# Antibody substitutions against a STAS domain-containing protein

The target was a STAS domain-containing protein from Sphingomonadaceae: MPIRLFKRKAVLSGEVDVETAETLHAWLIEAPGRTIDLGGCTHIHPACVQVVLASGAPVLALPADADLHGWLAPLFSPD

The starting antibody Fv, numbered sequentially along each chain: VH: EVQLVQSGAEVKKPGASVKVSCKASGYTFTRFLMHWVRQAPGQGLEWMGRIDPKSGSTNYAQKFQGRVTMTRDTSISTAYMELSRLRSDDTAVYYCARGQLWYWGQGTLVTVSS VL: QSVLTQPPSVSEAPRQRVTISCSGSSSIIEDSEVHWYQQLPGKAPKLLIYYDRKASAGVSDRFSGSKSGTSASLAISGLQSEDEADYYCAAEDLDTGYWVFGGGTKLTVL

Predicted complex (target, then binder):
């Protein structure tokens, strides 16, 4: 499942499964100052959502996909 | 809904400084980067830099290094951009924009004239 | 330093289709996500296309984006007078973390 890792950002796209979530987690703990782009996702396994939330890493974009955006945006809203 | 509301227009003399504010609402302020982009009259968009509101870490475009300072106050979800030693070619509309420049403030006109 | 090049202006008749190009190096276009912004006169820029898809449901299906090699394109079909605006491509330079805008393209609907 596509994940592209760059020096300071991870770009996730398409269907993000549990294996991708494990890859993202390992990459985030290697170094500080890393960021996450979810803009290209069409599906995100709940494990990946938990990795993103727990990391505290800045999110560069939420998914452009309207259904995913609707599910994720409340997690990044003030309660 | 996500909103970015900027401070009002400013008129400055050369050599002065200006500090523009950008108040964010509708999202968790510390989870997204904040960018500053300017546009001189009749010209294109020019990226100035960005701040990570959680850590305060900044990355400034080379052109503005040494003159720009980007800060934030997380208790009021507000980002700031200060530009010093102003000159006439700093006259522009200054925008804040969130994340991958997805949401934009309304812009703040800064006029520098003698 | 990375540069994104756009034609300074394009024009086309109502109801027709226009394409706006954005070219740059492989390190900025090929490896990065290219985005498209519309700026109506007197307004803040608005994100239309995030990479190759509409940024939101509020963006008309008449707008589409594509990328091939070192070039990206914004296509606008069914041109309407309200499409008259400036259009910018943008991308992040992955080496510096700087954002780069194209010079902008003024669209006129004749």
């Amino acid at each position: 499942m596509p994940i592209r890792l760059f020096k300071r950002k991870a770009v996730l796209s398409g269907e993000v499964d549990v294996e991708t979530a494990e890859t993202l987690h390992a990459w985030l703990i290697e170094a500080p100052g890393r960021t996450i782009d979810l803009g290209g996702c069409t599906h995100i396994h709940p494990a990946c959502v938990q990795v993103v939330l727990a990391s505290g890493a800045p999110v560069l974009a939420l998914p452009a996909d309207a259904d995913l955006h609707g599910w994720l945006a409340p997690l990044f809203s003030p309660d | 809904e996500v909103q970015l509301v900027q401070s009002g227009a400013e008129v400055k003399k050369p050599g002065a400084s200006v500090k523009v504010s950008c108040k964010a609402s509708g999202y968790t302020f510390t989870r997204f980067l904040m960018h500053w982009v300017r546009q001189a009259p009749g010209q294109g968009l020019e990226w100035m830099g960005r701040i990570d509101p959680k850590s305060g870490s900044t990355n400034y475009a080379q052109k503005f290094q040494g003159r720009v300072t980007m800060t934030r106050d997380t208790s009021i979800s507000t980002a700031y951009m200060e530009l010093s030693r102003l000159r006439s070619d700093d006259t522009a509309v200054y925008y804040c924009a969130r994340g991958q420049l997805w949401y934009w403030g309304q812009g703040t006109l800064v006029t520098v004239s003698s | 330093q990375s540069v994104l090049t756009q034609p300074p202006s394009v024009s086309e008749a109502p109801r027709q289709r226009v394409t706006i190009s954005c070219s740059g190096s492989s390190s900025i276009i090929e490896d990065s996500e290219v985005h498209w912004y519309q700026q109506l006169p007197g307004k803040a820029p608005k994100l239309l296309i995030y990479y190759d898809r509409k940024a939101s449901a509020g963006v008309s299906d008449r707008f589409s984006g594509s990328k091939s090699g070192t070039s990206a394109s914004l296509a606008i079909s069914g041109l309407q007078s309200e499409d008259e605006a400036d259009y910018y491509c943008a991308a992040e330079d992955l080496d510096t973390g700087y954002w780069v805008f194209g010079g902008g393209t003024k669209l006129t609907v004749l």

All structures and binding effects were predicted by computation, and none was measured.

## 1. Heavy-chain R31K

With heavy-chain R31K, predicted association was strongly disfavored relative to the starting design, the first reference. In CDR-H1, R31 had hydrogen-bonded to the backbone of target V52, A57 and V59 and lain against G56 and F76. The variant could not be placed reliably. Lysine kept the charge, so arginine's flat, hydrogen-bonding guanidinium group probably mattered more than charge alone.

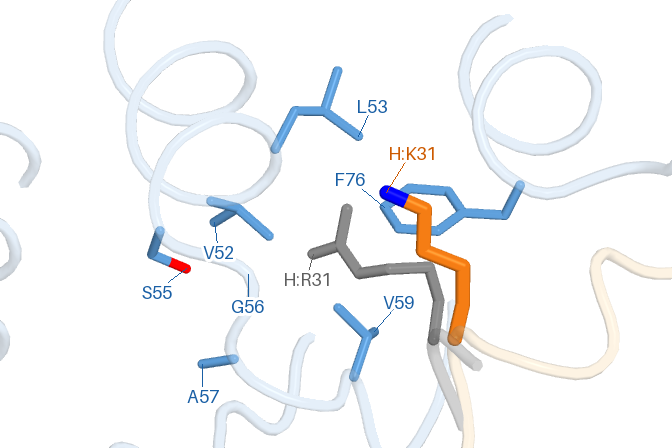
Heavy-chain R31K near target V52, A57, V59 and F76, with the old side chain gray, the new orange and target residues blue. Throughout, dashed lines are the polar contacts of just the one model drawn; only those that persist from model to model count as bonds in the text.

## 2. Heavy-chain L33N

Once heavy-chain L33N was made, the modelled interaction was severely undermined. This CDR-H1 leucine had rested against target P58 and L60, and the variant had no dependable binding position. A polar amide probably suited that hydrophobic patch poorly.

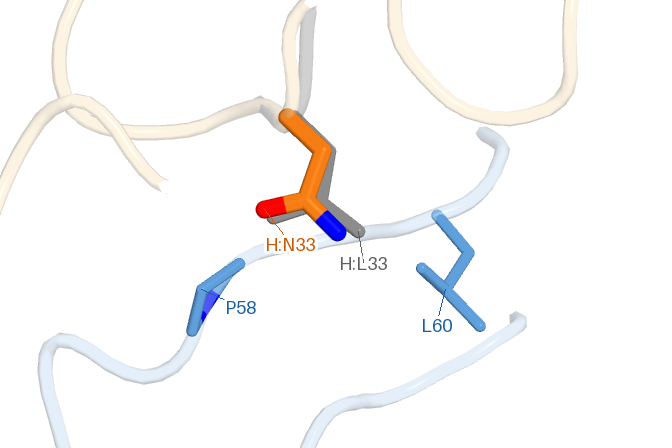
Heavy-chain L33N, overlaid on the earlier pose, beside target P58 and L60.

## 3. Heavy-chain R31K/F32Y/W102F

Engineered into the reference, heavy-chain R31K/F32Y/W102F greatly loosened predicted binding. F32 had contacted target V59, L62 and F76, while W102 in CDR-H3 had covered A61 and A64. No trustworthy complex emerged. Since R31K was already damaging alone, the aromatic substitutions could not be judged.

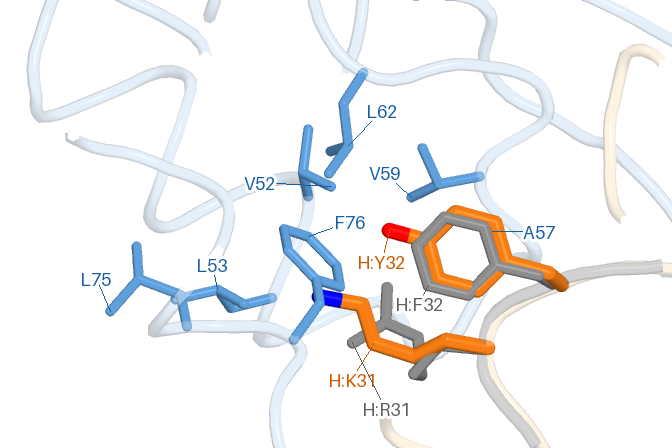
Heavy-chain R31K/F32Y, overlaid on the earlier pose, near target V59, L62 and F76.

## 4. Heavy-chain W102R

Heavy-chain W102R was predicted to be sharply affinity-reducing, and the binder's placement became uncertain. Target A61 and A64 had offered the tryptophan a small nonpolar surface, plausibly a poor partner for a flexible, charged arginine.

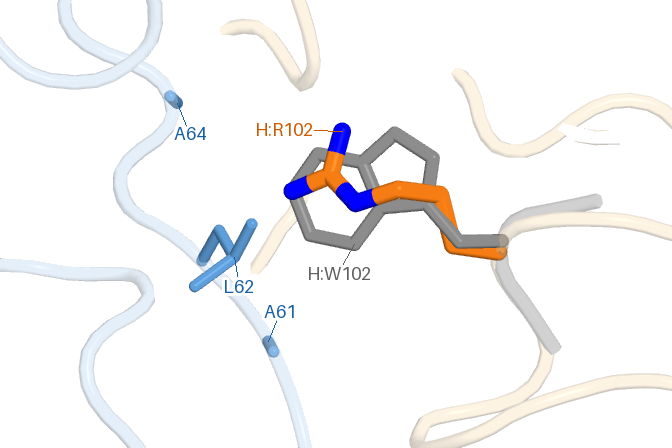
Heavy-chain W102R beside target A61, L62 and A64.

## 5. Light-chain K54W

Light-chain K54W yielded a binder expected to grip far less firmly than the reference. K54, in CDR-L2, had only grazed target A64, yet the variant had no well-defined pose. That marginal contact did not explain so large an effect.

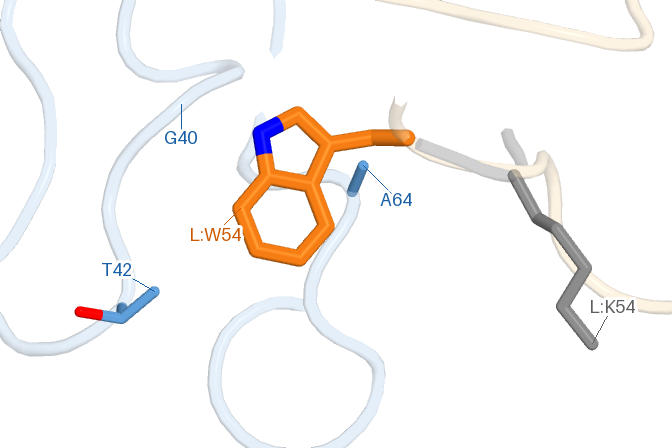
Light-chain K54W, overlaid on the earlier pose, near target G40, T42 and A64.

## 6. Heavy-chain L33F/W102R and light-chain R53M

The variant with heavy-chain L33F/W102R and light-chain R53M was computed to be much the weaker binder, with no reliable placement. R53, in CDR-L2, had hydrogen-bonded to the target G40 backbone and touched A64. Methionine lacks its side-chain donors, but W102R alone could have accounted for the outcome.

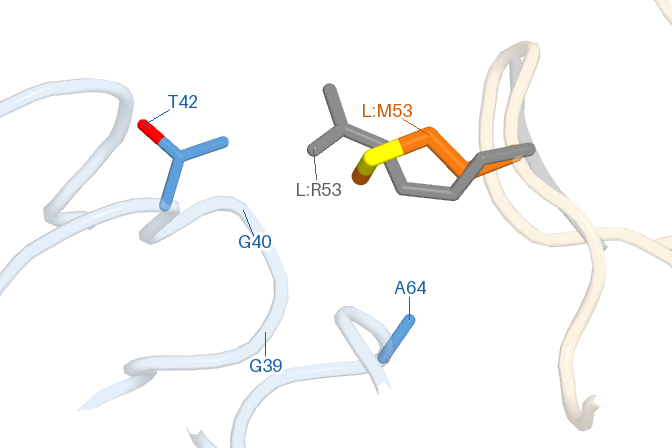
Light-chain R53M, overlaid on the earlier pose, near target G39, G40 and A64.

## 7. Heavy-chain L33I and light-chain D31W/S32D

With heavy-chain L33I and light-chain D31W/S32D, predicted association was favored, and this design became the reference. Heavy-chain I33 kept target P58 and L60 and added T35. In CDR-L1, W31 lost the backbone hydrogen bond to target R4, whereas D32 formed a salt bridge with R4, which serine had only brushed.

Light-chain E30 also gained a salt bridge with target R4 and contact with F6, and light-chain E33 paired with K9. Better charge matching may have helped, but no substitution was isolated.

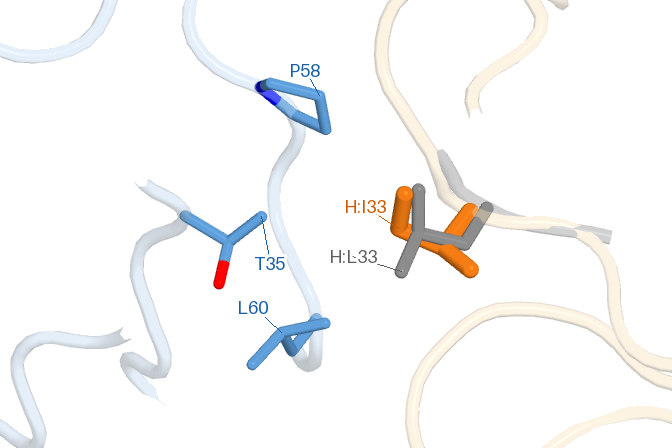
Heavy-chain L33I beside target T35, P58 and L60.

## 8. Heavy-chain T28Y and light-chain D32W/E92Q

Once heavy-chain T28Y and light-chain D32W/E92Q were introduced, the modelled interaction was badly undermined and its geometry unresolved. T28, in CDR-H1, had hydrogen-bonded to the backbone of target F76 and S77. D32 and the CDR-L3 residue E92 had formed salt bridges with target R4 and K9, respectively. Removing these acids, enlarging the threonine, or both could have been responsible.

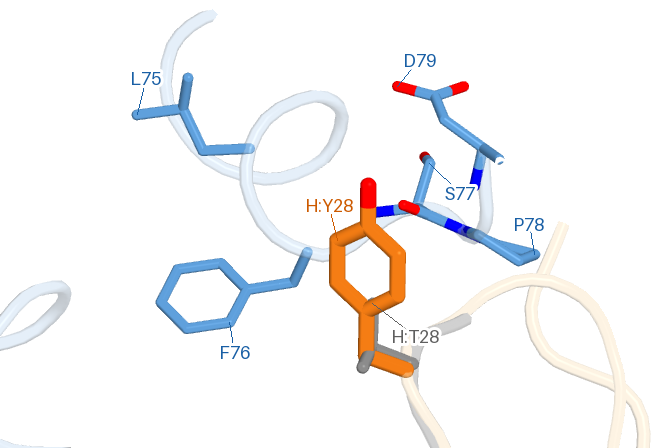
Heavy-chain T28Y, overlaid on the earlier pose, near target F76, S77 and P78.

## 9. Heavy-chain R31F

Engineered into the reference, heavy-chain R31F loosened predicted binding. F31 retained the main-chain hydrogen bond with target V59 and contact with F76, but lost arginine's bonds to the V52, L53 and A57 backbone and its contact with G56. Aromatic packing may have partly compensated, as lysine apparently could not.

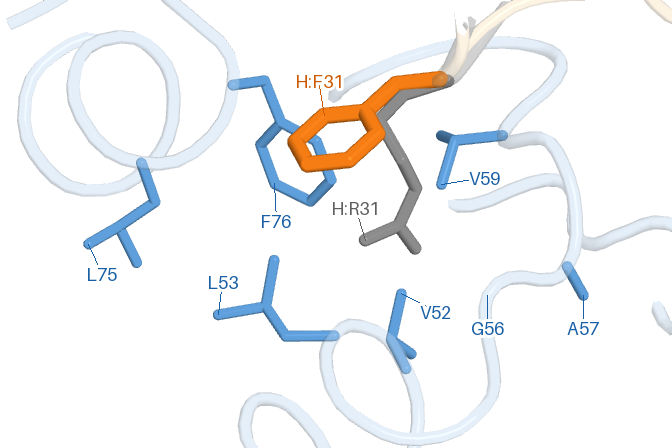
Heavy-chain R31F near target V52, L53, A57, V59 and F76.

## 10. Heavy-chain R31I and light-chain Y50F/Y51M

Heavy-chain R31I with light-chain Y50F/Y51M was predicted to be strongly affinity-reducing, and gave no credible complex. Isoleucine lacked arginine's hydrogen-bond donors. Framework Y50 had hydrogen-bonded to target D37 and touched G39 and A61, and phenylalanine removed its hydroxyl. Y51, in CDR-L2, had made no consistent contact. The individual effects could not be separated.

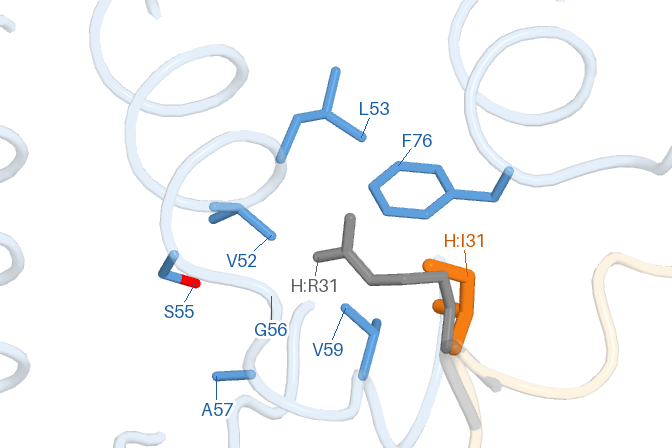
Heavy-chain R31I near target V52, A57, V59 and F76.

## 11. Heavy-chain F32Y/I33F and light-chain E92M

Heavy-chain F32Y/I33F with light-chain E92M yielded a binder expected to grip much less firmly, in no clear orientation. The substitutions added a hydroxyl by nonpolar target V59, L62 and F76, added bulk by P58 and L60, and removed an acidic partner of K9. Any of these might have contributed.

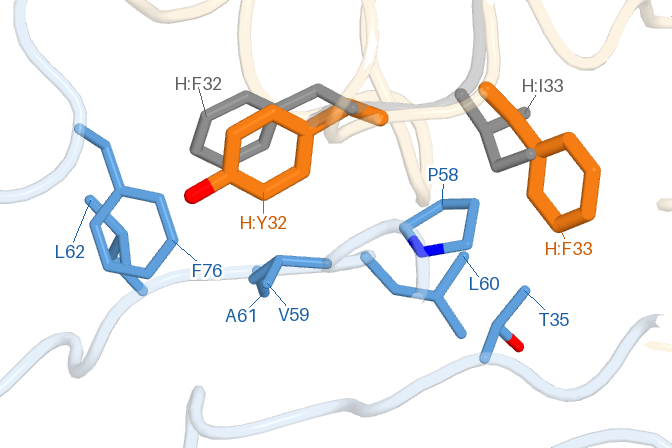
Heavy-chain F32Y/I33F, overlaid on the earlier pose, near target P58, V59, L60, L62 and F76.

## 12. Heavy-chain R31F/Q100N and light-chain W31D

The variant with heavy-chain R31F/Q100N and light-chain W31D was computed to be the stronger binder and became the reference. F31 behaved as in design 9. In CDR-H3, the shorter N100 preserved glutamine's hydrogen bonds to target D37 and the L60 backbone. Light-chain D31 regained its backbone bond to target R4, and D32 gained a salt bridge with K9.

Meanwhile, light-chain E30 lost target R4 and F6, heavy-chain T28 lost its bond to S77, and heavy-chain R50 approached the like-charged target R8. Because R31F alone had been unfavorable, the gain presumably came from Q100N, W31D or the combination.

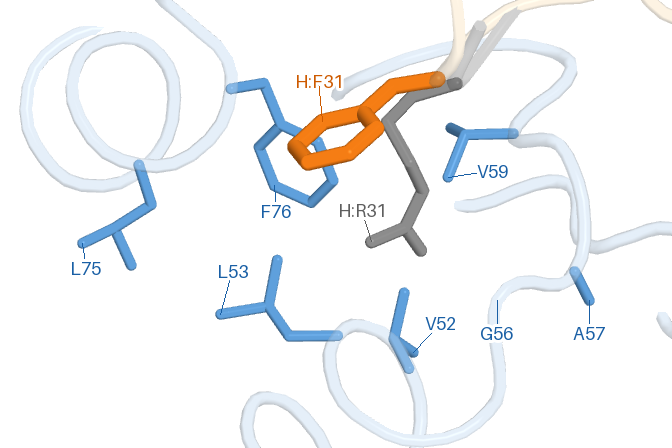
Heavy-chain R31F near target G56, V59, L75 and F76.

## 13. Heavy-chain F32P

With heavy-chain F32P, predicted association was strongly disfavored. Proline kept target L62 but lost V59 and F76, and the binder shifted. Heavy-chain T28 and F31 lost their hydrogen bonds to target F76 and V59, although heavy-chain Y27 reached L62 and H69. Removing the aromatic ring and constraining the backbone probably disturbed CDR-H1 as a whole.

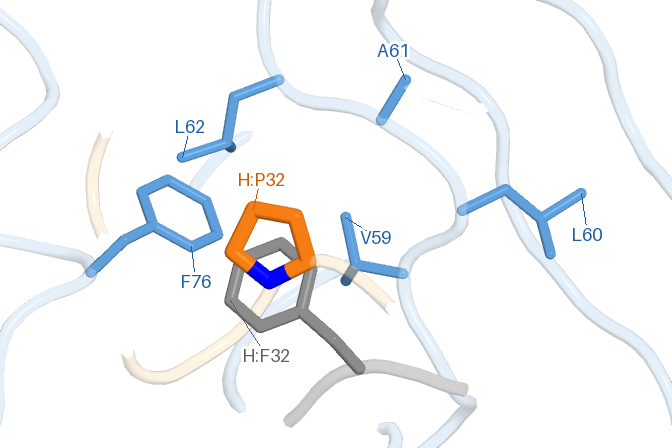
Heavy-chain F32P near target V59, L62 and F76.

## 14. Heavy-chain I33L

Once heavy-chain I33L was made, the modelled interaction was strengthened, giving a new reference. Leucine kept target P58 and L60 but gave up T35, and heavy-chain R50 no longer sat near target R8. Better shape fit or relieved repulsion could explain the gain. The result also suggested that design 7 had improved despite L33I.

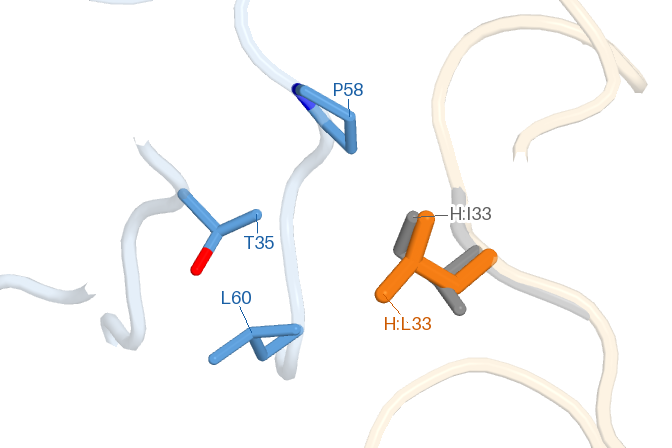
Heavy-chain I33L beside target T35, P58 and L60.

## 15. Light-chain Y50R

Engineered into the reference, light-chain Y50R greatly loosened predicted binding. Y50 had by then been hydrogen-bonding to the backbone of target G39 and G40 and lying against both and A64. Arginine exchanged this for a salt bridge with target D37.

Heavy-chain G26 and K54 also lost hydrogen bonds to target S77 and G56, and light-chain E33 lost its salt bridge with R4. The new charge pair apparently could not replace tyrosine's fit against the glycine loop.

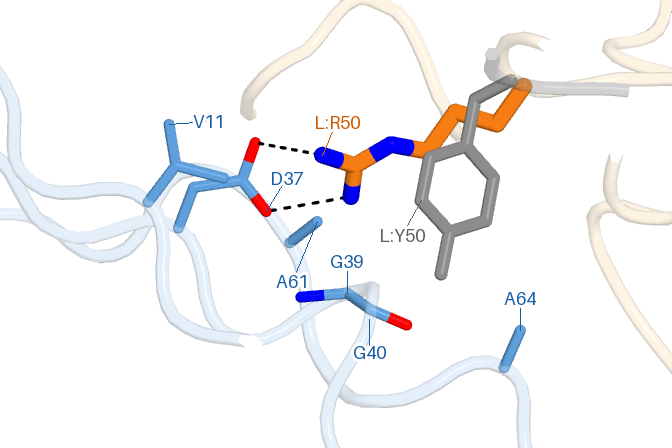
Light-chain Y50R near target D37, G39, G40 and A64.

## What the predictions favored

Design 14 was best overall, with a confidently modelled interface and far stronger predicted binding than the start. Its net substitutions were heavy-chain R31F/Q100N and light-chain S32D: VH: EVQLVQSGAEVKKPGASVKVSCKASGYTFTFFLMHWVRQAPGQGLEWMGRIDPKSGSTNYAQKFQGRVTMTRDTSISTAYMELSRLRSDDTAVYYCARGNLWYWGQGTLVTVSS VL: QSVLTQPPSVSEAPRQRVTISCSGSSSIIEDDEVHWYQQLPGKAPKLLIYYDRKASAGVSDRFSGSKSGTSASLAISGLQSEDEADYYCAAEDLDTGYWVFGGGTKLTVL

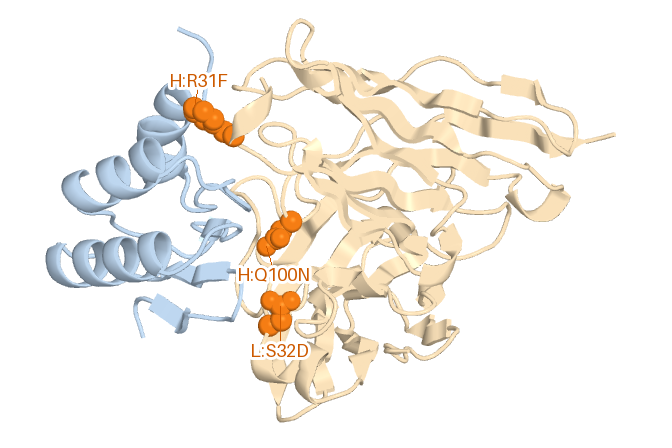
The final complex, with the target pale blue, the binder pale orange and side chains differing from the start as orange spheres.

The predictions favored hydrophobic side chains along the target loop from P58 to A64 and at helical F76: heavy-chain F32, L33 and W102. Backbone hydrogen bonds from heavy-chain T28 to target F76, position 31 to V59 and position 100 to L60 accompanied this packing. At heavy-chain 100, either amide also reached target D37. At heavy-chain 31, arginine was preferred in single substitutions, although phenylalanine was accommodated alongside other changes.

On the light chain, the favored designs placed Y50 against target G39 and G40 and offered acids at 32, 33 and 92 to target R4 and K9, though no acid was tested alone.

The substitutions to avoid, by prediction, were lysine at heavy-chain 31, proline at 32, asparagine at 33 and arginine at 102, along with arginine at light-chain 50 and tryptophan at 54. An added contact or salt bridge was no guarantee of better predicted binding.